# Fitting a nanobody to the helical face of a DUF2622 protein

This site posed a problem of mixed chemistry. On the target, a DUF2622 domain-containing protein from an unclassified Cupriavidus, alanines and isoleucines lay right beside arginines and acidic residues. A binder had to cover the nonpolar patches without cutting the charges off from water or a partner.

Target sequence: MQYLVRVTIHNGTGEEYAALHKQMEAISFHRYVRDGSTGKYSVLPDATYIGERAEDGGSIRDAVSRIAATCAPAKAAPEVFVTLSSGTWWSGLRQAA

Starting nanobody (VHH): DVQLVESGGGLVQAGGSLGLSCAASGTISDWDMMGWYRQAPGKQREMVATSVTDSFTVYADSAKGRFTISRDNAKNTVYLQMNSLKPEDTAVYYCNYIEFDSLRRAKHYWGQGTQVTVSS

In silico complex, binder last:
């Protein structure tokens, strides 16, 4: 199933978000989408990720919540939102370098 | 308050296998995360493998396909099976325990480390 995941680390630093991006990539959640017509990749805004996993959405939420908390251990629990994605549409995204 | 005891390090030839274990004691919960990090001389400590939940494990790219993390909640013990070892795997391996408080804030605990040396 395809999921979209959004994470907020309150008052998060660039280093904390960099750690989060790396950890999300390690569980197959990417900050980019591929345009099927052009083959180009666009970067999703902020800490937004898309990925394919077999687990249910509650399991994804629980894993991401723990992972994000470890990226910013001195801070309040991160906000985590998980939804099933049946399609994606975007505008104004930066192209991946 | 968590105490961690690693074991299983040593000297092994390239292509060989080695198993690490880490037993946790003190204030322990099945909800908490356990994992393995390593630090080679002159390098930063890096994650190798983490058991996030029963159904979620995270591996560094360098470990995928060669290392396997497993966890025995009844014994509060995490294991790292390392196969197809390479000289670049030479490092001190640290057990990591991540406690979550009632506000879900993470606190890390570390073991003393166990040396793994892979000879060519």
């Amino acid at each position: 199933m395809q999921y979209l995941v959004r994470v907020t680390i309150h008052n998060g630093t660039g280093e904390e978000y960099a750690a989060l991006h790396k950890q999300m990539e390690a569980i197959s959640f990417h900050r980019y989408v591929r345009d099927g017509s052009t083959g180009k990749y666009s970067v999703l805004p902020d800490a937004t990720y898309i990925g394919e996993r077999a687990e249910d959405g509650g399991s994804i939420r629980d894993a991401v919540s723990r992972i994000a908390a470890t990226c910013a251990p001195a801070k309040a629990a991160p906000e985590v939102f998980v939804t099933l994605s049946s399609g994606t549409w975007w505008s104004g995204l930066r192209q991946a370098a | 308050d968590v105490q961690l005891v690693e074991s299983g390090g040593g000297l092994v030839q390239a292509g060989g296998s080695l198993g690490l274990s880490c037993a946790a004691s003190g204030t322990i919960s099945d909800w908490d995360m356990m994992g393995w990090y390593r630090q080679a001389p002159g390098k930063q400590r890096e994650m190798v493998a983490t058991s996030v939940t029963d159904s979620f494990t995270v591996y560094a790219d360098s470990a995928k396909g060669r290392f396997t993390i497993s966890r025995d909640n009844a014994k509060n013990t995490v294991y790292l099976q390392m196969n197809s070892l390479k000289p670049e795997d030479t490092a001190v391996y640290y057990c990591n325990y991540i406690e979550f408080d009632s506000l879900r804030r993470a606190k890390h605990y570390w073991g003393q480390g166990t040396q793994v040396t892979v000879s060519s």

All structures here, and all verdicts on whether binding rose, fell or held, came from computation rather than experiment. Numbering runs sequentially along each chain, without an antibody scheme, and every substitution was in the binder.

The starting design lay mainly along the target helix that carries A63, R66, I67 and T70. CDR1 covered R66, CDR3 lay over T70 and the loop beyond it, and CDR2 reached across to I27 on another helix.

## CDR2 and the target's helices

Changing V to H at position 52 gave a much poorer predicted binder than the start. The valine had nestled against the target's A63, R66 and I67, whereas the mutant had no reliable docked structure. A larger, polar ring probably fitted badly on this largely nonpolar spot.

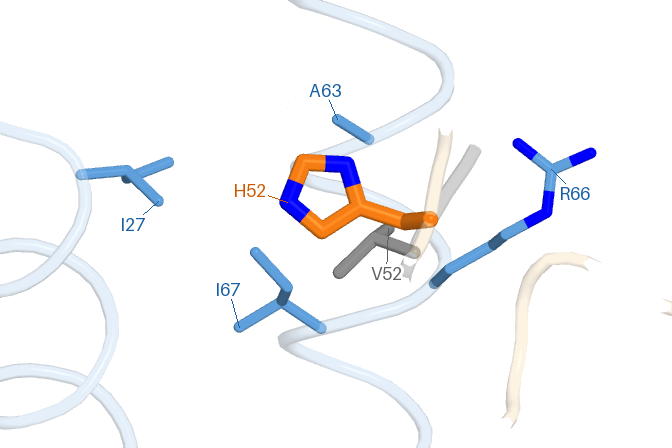
V to H at position 52, laid onto the earlier pose near the target's I27, A63, R66 and I67, with the old side chain gray, the new one orange and target residues blue. These views use one predicted model apiece and draw its polar contacts as dashes; only those that persist from model to model count as bonds in the text.

The next mutant combined S to K at position 55, F to Q at 56, V to T at 58 and H to V at 108. It too was a far poorer predicted binder, and its placement was uncertain. F56 had covered a broad patch including the target's I27, I60 and A63, and V58 had also rested on I27. S55 only grazed the target's E55, as H108 did its T70. Making 56 and 58 polar may have cost nonpolar contact, but no one substitution could be blamed.

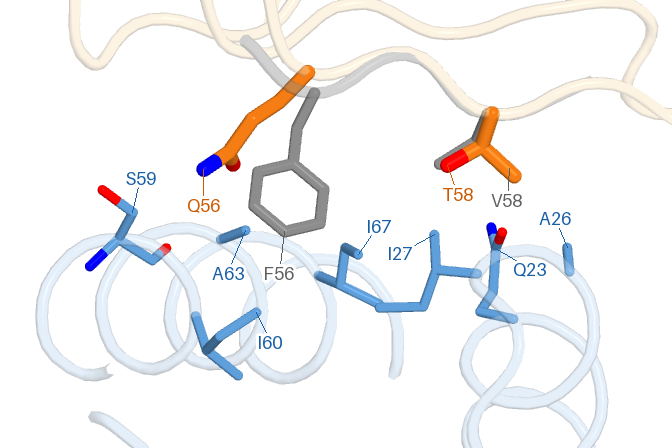
F to Q at position 56 and V to T at 58, laid onto the earlier pose near the target's A26, I27, I60 and A63.

## CDR3 and CDR1 around the helix end

With L to P at position 103, the design became a much poorer predicted binder. The leucine had only brushed the target's A77, so lost packing hardly explained why no convincing complex emerged. Proline restricts the backbone and lacks an amide hydrogen, which may have disturbed the shape of CDR3.

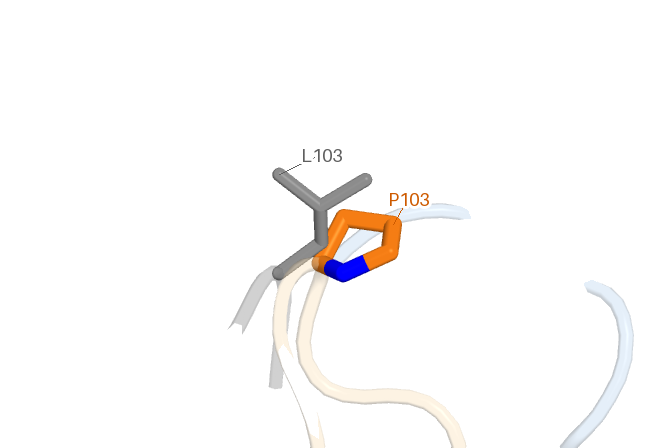
L to P at position 103, with no target residue near enough to be drawn.

Replacing M with Y at position 33 also produced a far poorer predicted binder. Methionine had lain against the target's R66 and T70, and the mutant could not be docked with confidence. A flexible chain can mould itself to a helix surface, where a broad, rigid ring perhaps found no room.

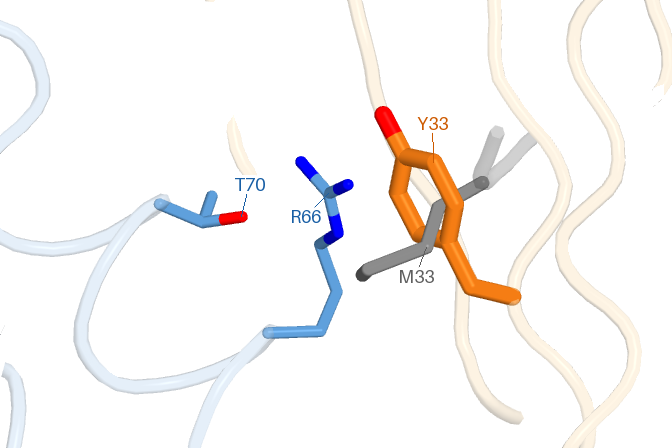
M to Y at position 33, beside the target's R66 and T70.

The mutant with H to L at position 108 was a poorer predicted binder, though by a smaller margin. Histidine had made only glancing contact with the target's T70, yet with leucine the binding mode became uncertain. So faint a contact did not account for the loss.

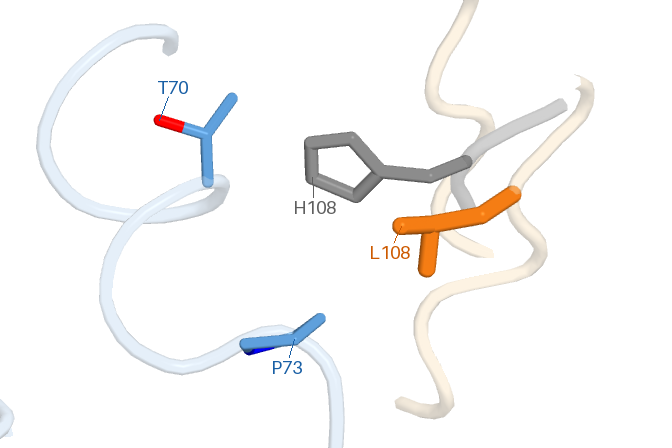
H to L at position 108, laid onto the earlier pose near the target's T70 and P73.

## The two edges of the interface

A much poorer predicted binder came from V to E at position 58. Valine had leaned on the target's I27, and the glutamate mutant settled into no dependable pose. A carboxylate against an isoleucine would likely give up water and receive nothing in exchange.

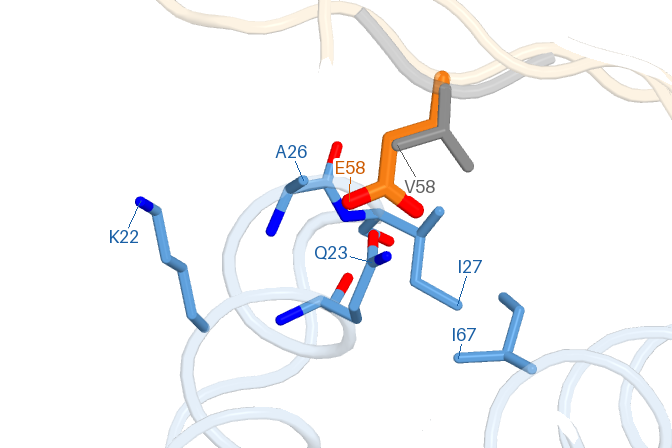
V to E at position 58, laid onto the earlier pose near the target's K22, Q23, A26, I27 and I67.

Changing H to R at position 108 gave a better predicted binder, which became the best design so far. Arginine, like histidine, hardly reached the target's T70, and the differences appeared elsewhere. The binder's W31, T53 and R105 gained packing against the target's S65, D62 and A74, respectively. Meanwhile W31 lost its backbone hydrogen bond with R66, and F56 lost touch with the target's I60. Taken with the leucine result, this suggested that a water-loving side chain suited this rim position, though no direct contact explained the gain.

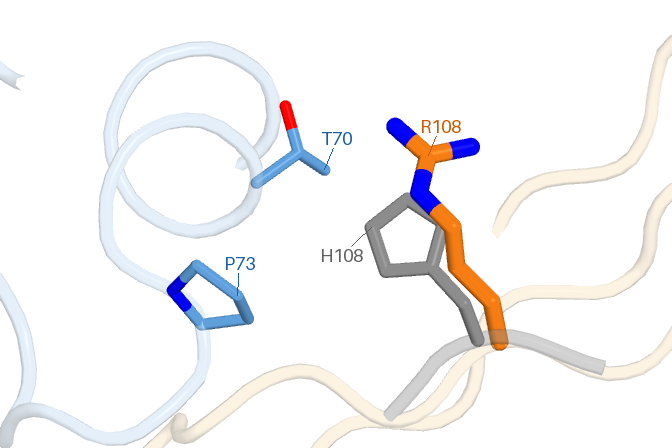
H to R at position 108, near the target's T70 and P73.

## CDR2 and its neighbouring loops

On the R108 background, one mutant carried D to W at position 32, V to Y at 52, F to T at 56 and I to S at 98. It was a far poorer predicted binder, with no trustworthy pose. D32 had been marginal, but the others all packed against the target: V52 on A63, R66 and I67, F56 on I27, R53, E55 and A63, and I98 on T70. Crowding at 52 or lost nonpolar surface at 56 and 98 could each have contributed.

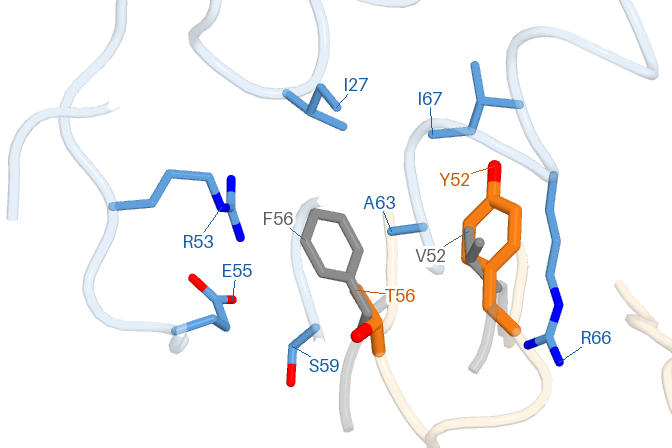
V to Y at position 52 and F to T at 56, laid onto the earlier pose near the target's I27, E55, A63, R66 and I67.

Another mutant joined F to V at position 56, V to A at 58, Y to F at 59 and A to P at 106. This was a better predicted binder, and all four substitutions were carried forward with R108.

V56 kept the target's E55 and A63 but let go of I27 and R53, while A58 rested on A26 instead of I27. Position 59, previously without a steady contact, now made a backbone-to-backbone hydrogen bond with the target's A26. P106 added the target's A69 to its packing on T70 and P73, but lost a backbone hydrogen bond with P73, as expected for a residue with no amide hydrogen. Elsewhere the binder's T53 gained the target's A63, while W31, L103 and R105 each gave up a contact. Smaller side chains may have let CDR2 sit closer, but the credit belonged to the set as a whole.

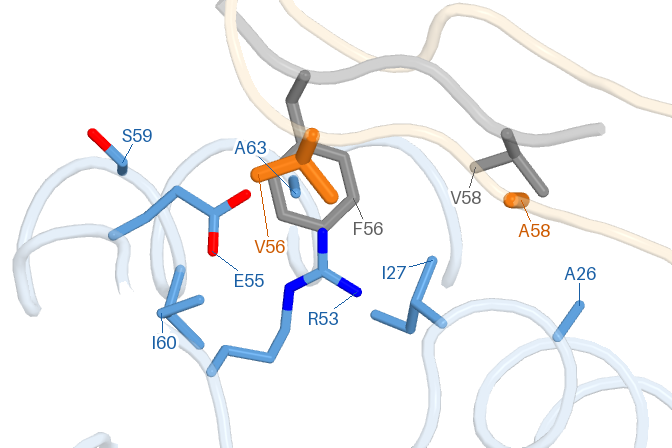
F to V at position 56 and V to A at 58, near the target's A26, I27, R53, E55 and A63.

Against this new best design so far, V to T at position 56 made a much poorer predicted binder. Valine's packing on the target's E55 and A63 gave way to an unresolved pose. Threonine has nearly the same shape, with a hydroxyl in place of a methyl, so polarity was the likely cause.

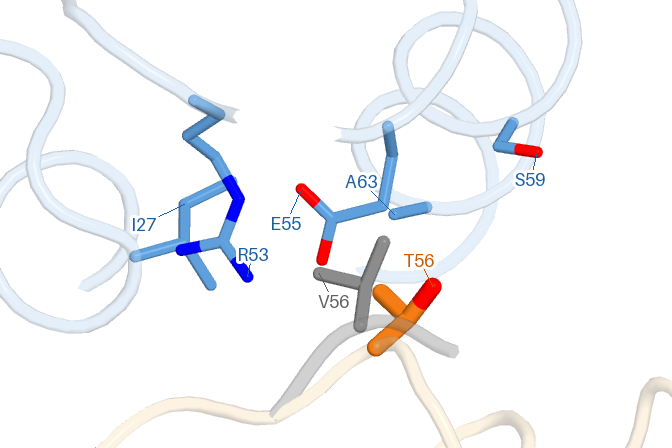
V to T at position 56, laid onto the earlier pose near the target's I27, R53, E55, S59 and A63.

V to Y at position 56 likewise yielded a far poorer predicted binder. Again no reliable complex replaced the valine's contacts. Size alone was a doubtful explanation, because phenylalanine had fitted here in earlier designs. The hydroxyl may have been unwelcome, or the altered CDR2 may no longer have had room for a ring.

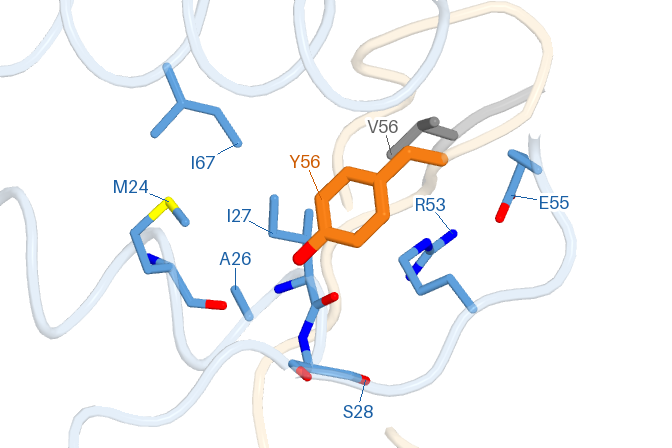
V to Y at position 56, laid onto the earlier pose near the target's A26, I27, R53, E55 and I67.

## The loops around the target's R66

Substituting W with D at position 31 gave a better predicted binder, and D31 joined the best design so far. Tryptophan had packed against the target's R66, and aspartate formed a salt bridge with it instead. With other binder residues already covering that arginine, answering its charge was apparently worth more than another large ring.

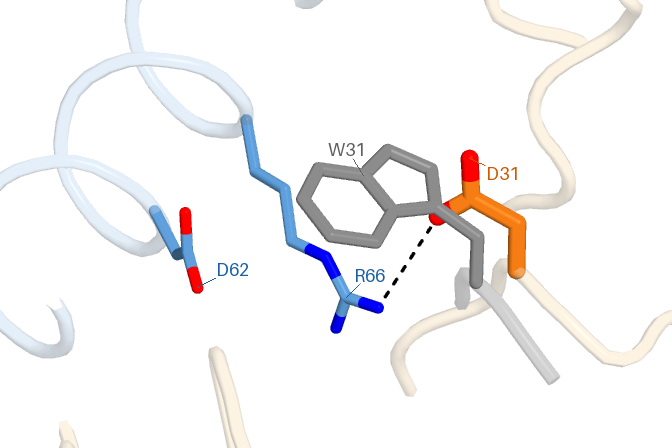
W to D at position 31, beside the target's D62 and R66.

The combination of V to T at position 52, T to S at 57, A to H at 58 and F to L at 100 was a much poorer predicted binder. It docked in a different orientation. Position 52 left the target's A63, R66 and I67 for D62, and position 100 also moved to D62, from R66, A69 and T70. H58 abandoned the target's A26 to pack and hydrogen bond with R66, and position 57 lost its faint contacts. The new hydrogen bond evidently did not compensate for the rearrangement, whose trigger could not be singled out.

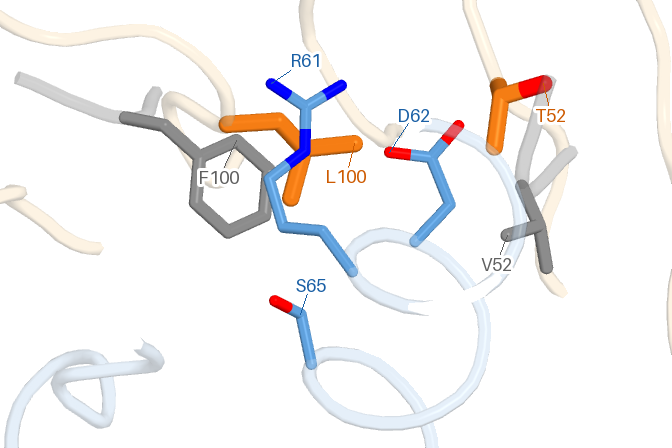
F to L at position 100 and V to T at 52, with the old binder laid onto the new pose near the target's R61, D62 and S65.

S to T at position 55 left an about equally good predicted binder and was not kept. Both residues merely skimmed the target's R53, E55 and S59, so the extra methyl seemed to have little to act on.

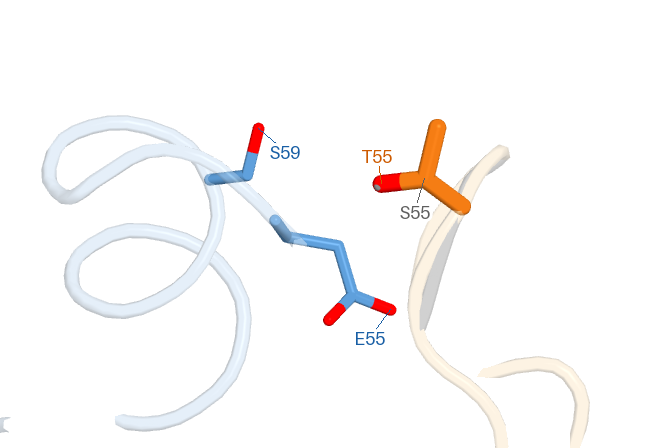
S to T at position 55, near the target's E55 and S59.

The mutant with D to W at position 32 was also a comparable predicted binder, and D32 stayed. Both versions made a backbone hydrogen bond with the target's R66, which probably explained why the side chain mattered so little. The binder's R71 also came close to R66, a like-charge pairing that brought no clear net penalty. In hindsight, W32 was an unlikely cause of the loss in the earlier combination, although the background differed.

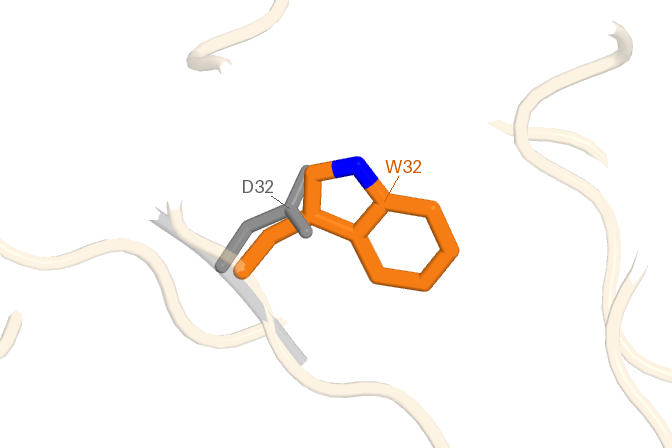
D to W at position 32, with no target residue within drawing range.

Changing F to I at position 100 resulted in a poorer predicted binder. Phenylalanine had spanned the target's R66, A69 and T70, but isoleucine reached only R66. The binder's R104 lost its hydrogen bond to the target's S65 and its packing on A77, and P106 lost T70, although R105 picked up P73 and A74. The ring seemed both to cover the helix and to hold the rest of CDR3 in position.

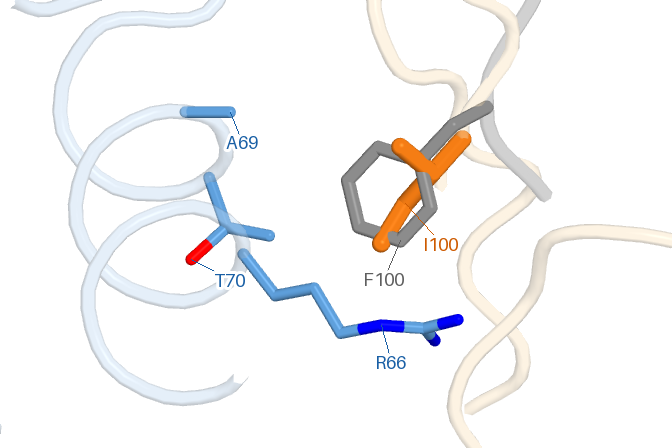
F to I at position 100, against the target's R66, A69 and T70.

## What this target wants from a binder

The best design overall carried D31, V56, A58, F59, P106 and R108. It was a far better predicted binder than the start, with a confidently modelled interface.

Final sequence: DVQLVESGGGLVQAGGSLGLSCAASGTISDDDMMGWYRQAPGKQREMVATSVTDSVTAFADSAKGRFTISRDNAKNTVYLQMNSLKPEDTAVYYCNYIEFDSLRRPKRYWGQGTQVTVSS

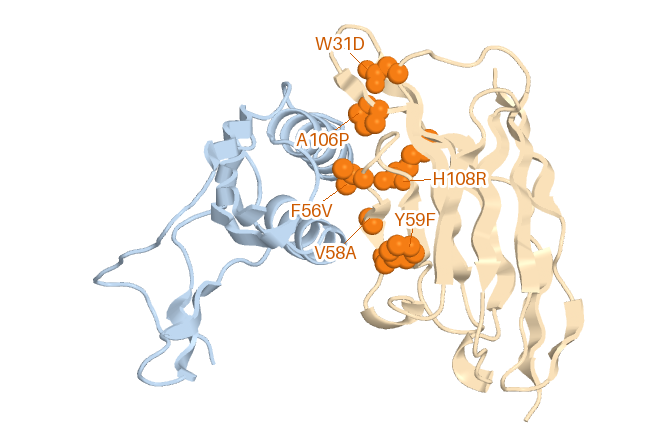
The whole final complex, with the target pale blue, the binder pale orange and the side chains that differ from the start shown as orange spheres.

The predictions favored surrounding the target's R66, with an acidic side chain at binder position 31, a flexible methionine at 33 and backbone hydrogen bonds involving 32 and 52. Along the same helix, they favored a compact valine at 52 over A63 and I67, and an aromatic ring at 100 over A69 and T70. The binder's T53, I98, R104 and P106 completed that surface, though none was tested alone.

Toward the target's A26 and E55, the preferred CDR2 had small nonpolar residues at 56 and 58 and a backbone hydrogen bond at 59, an arrangement that arrived together with P106. At the rim, arginine was favored over histidine or leucine at 108, while 32 and 55 tolerated the substitutions tried singly.

The predictions argued against histidine at 52, tyrosine at 33, hydroxyl-bearing residues at 56, a negative charge at 58, isoleucine in place of the ring at 100 and proline at 103.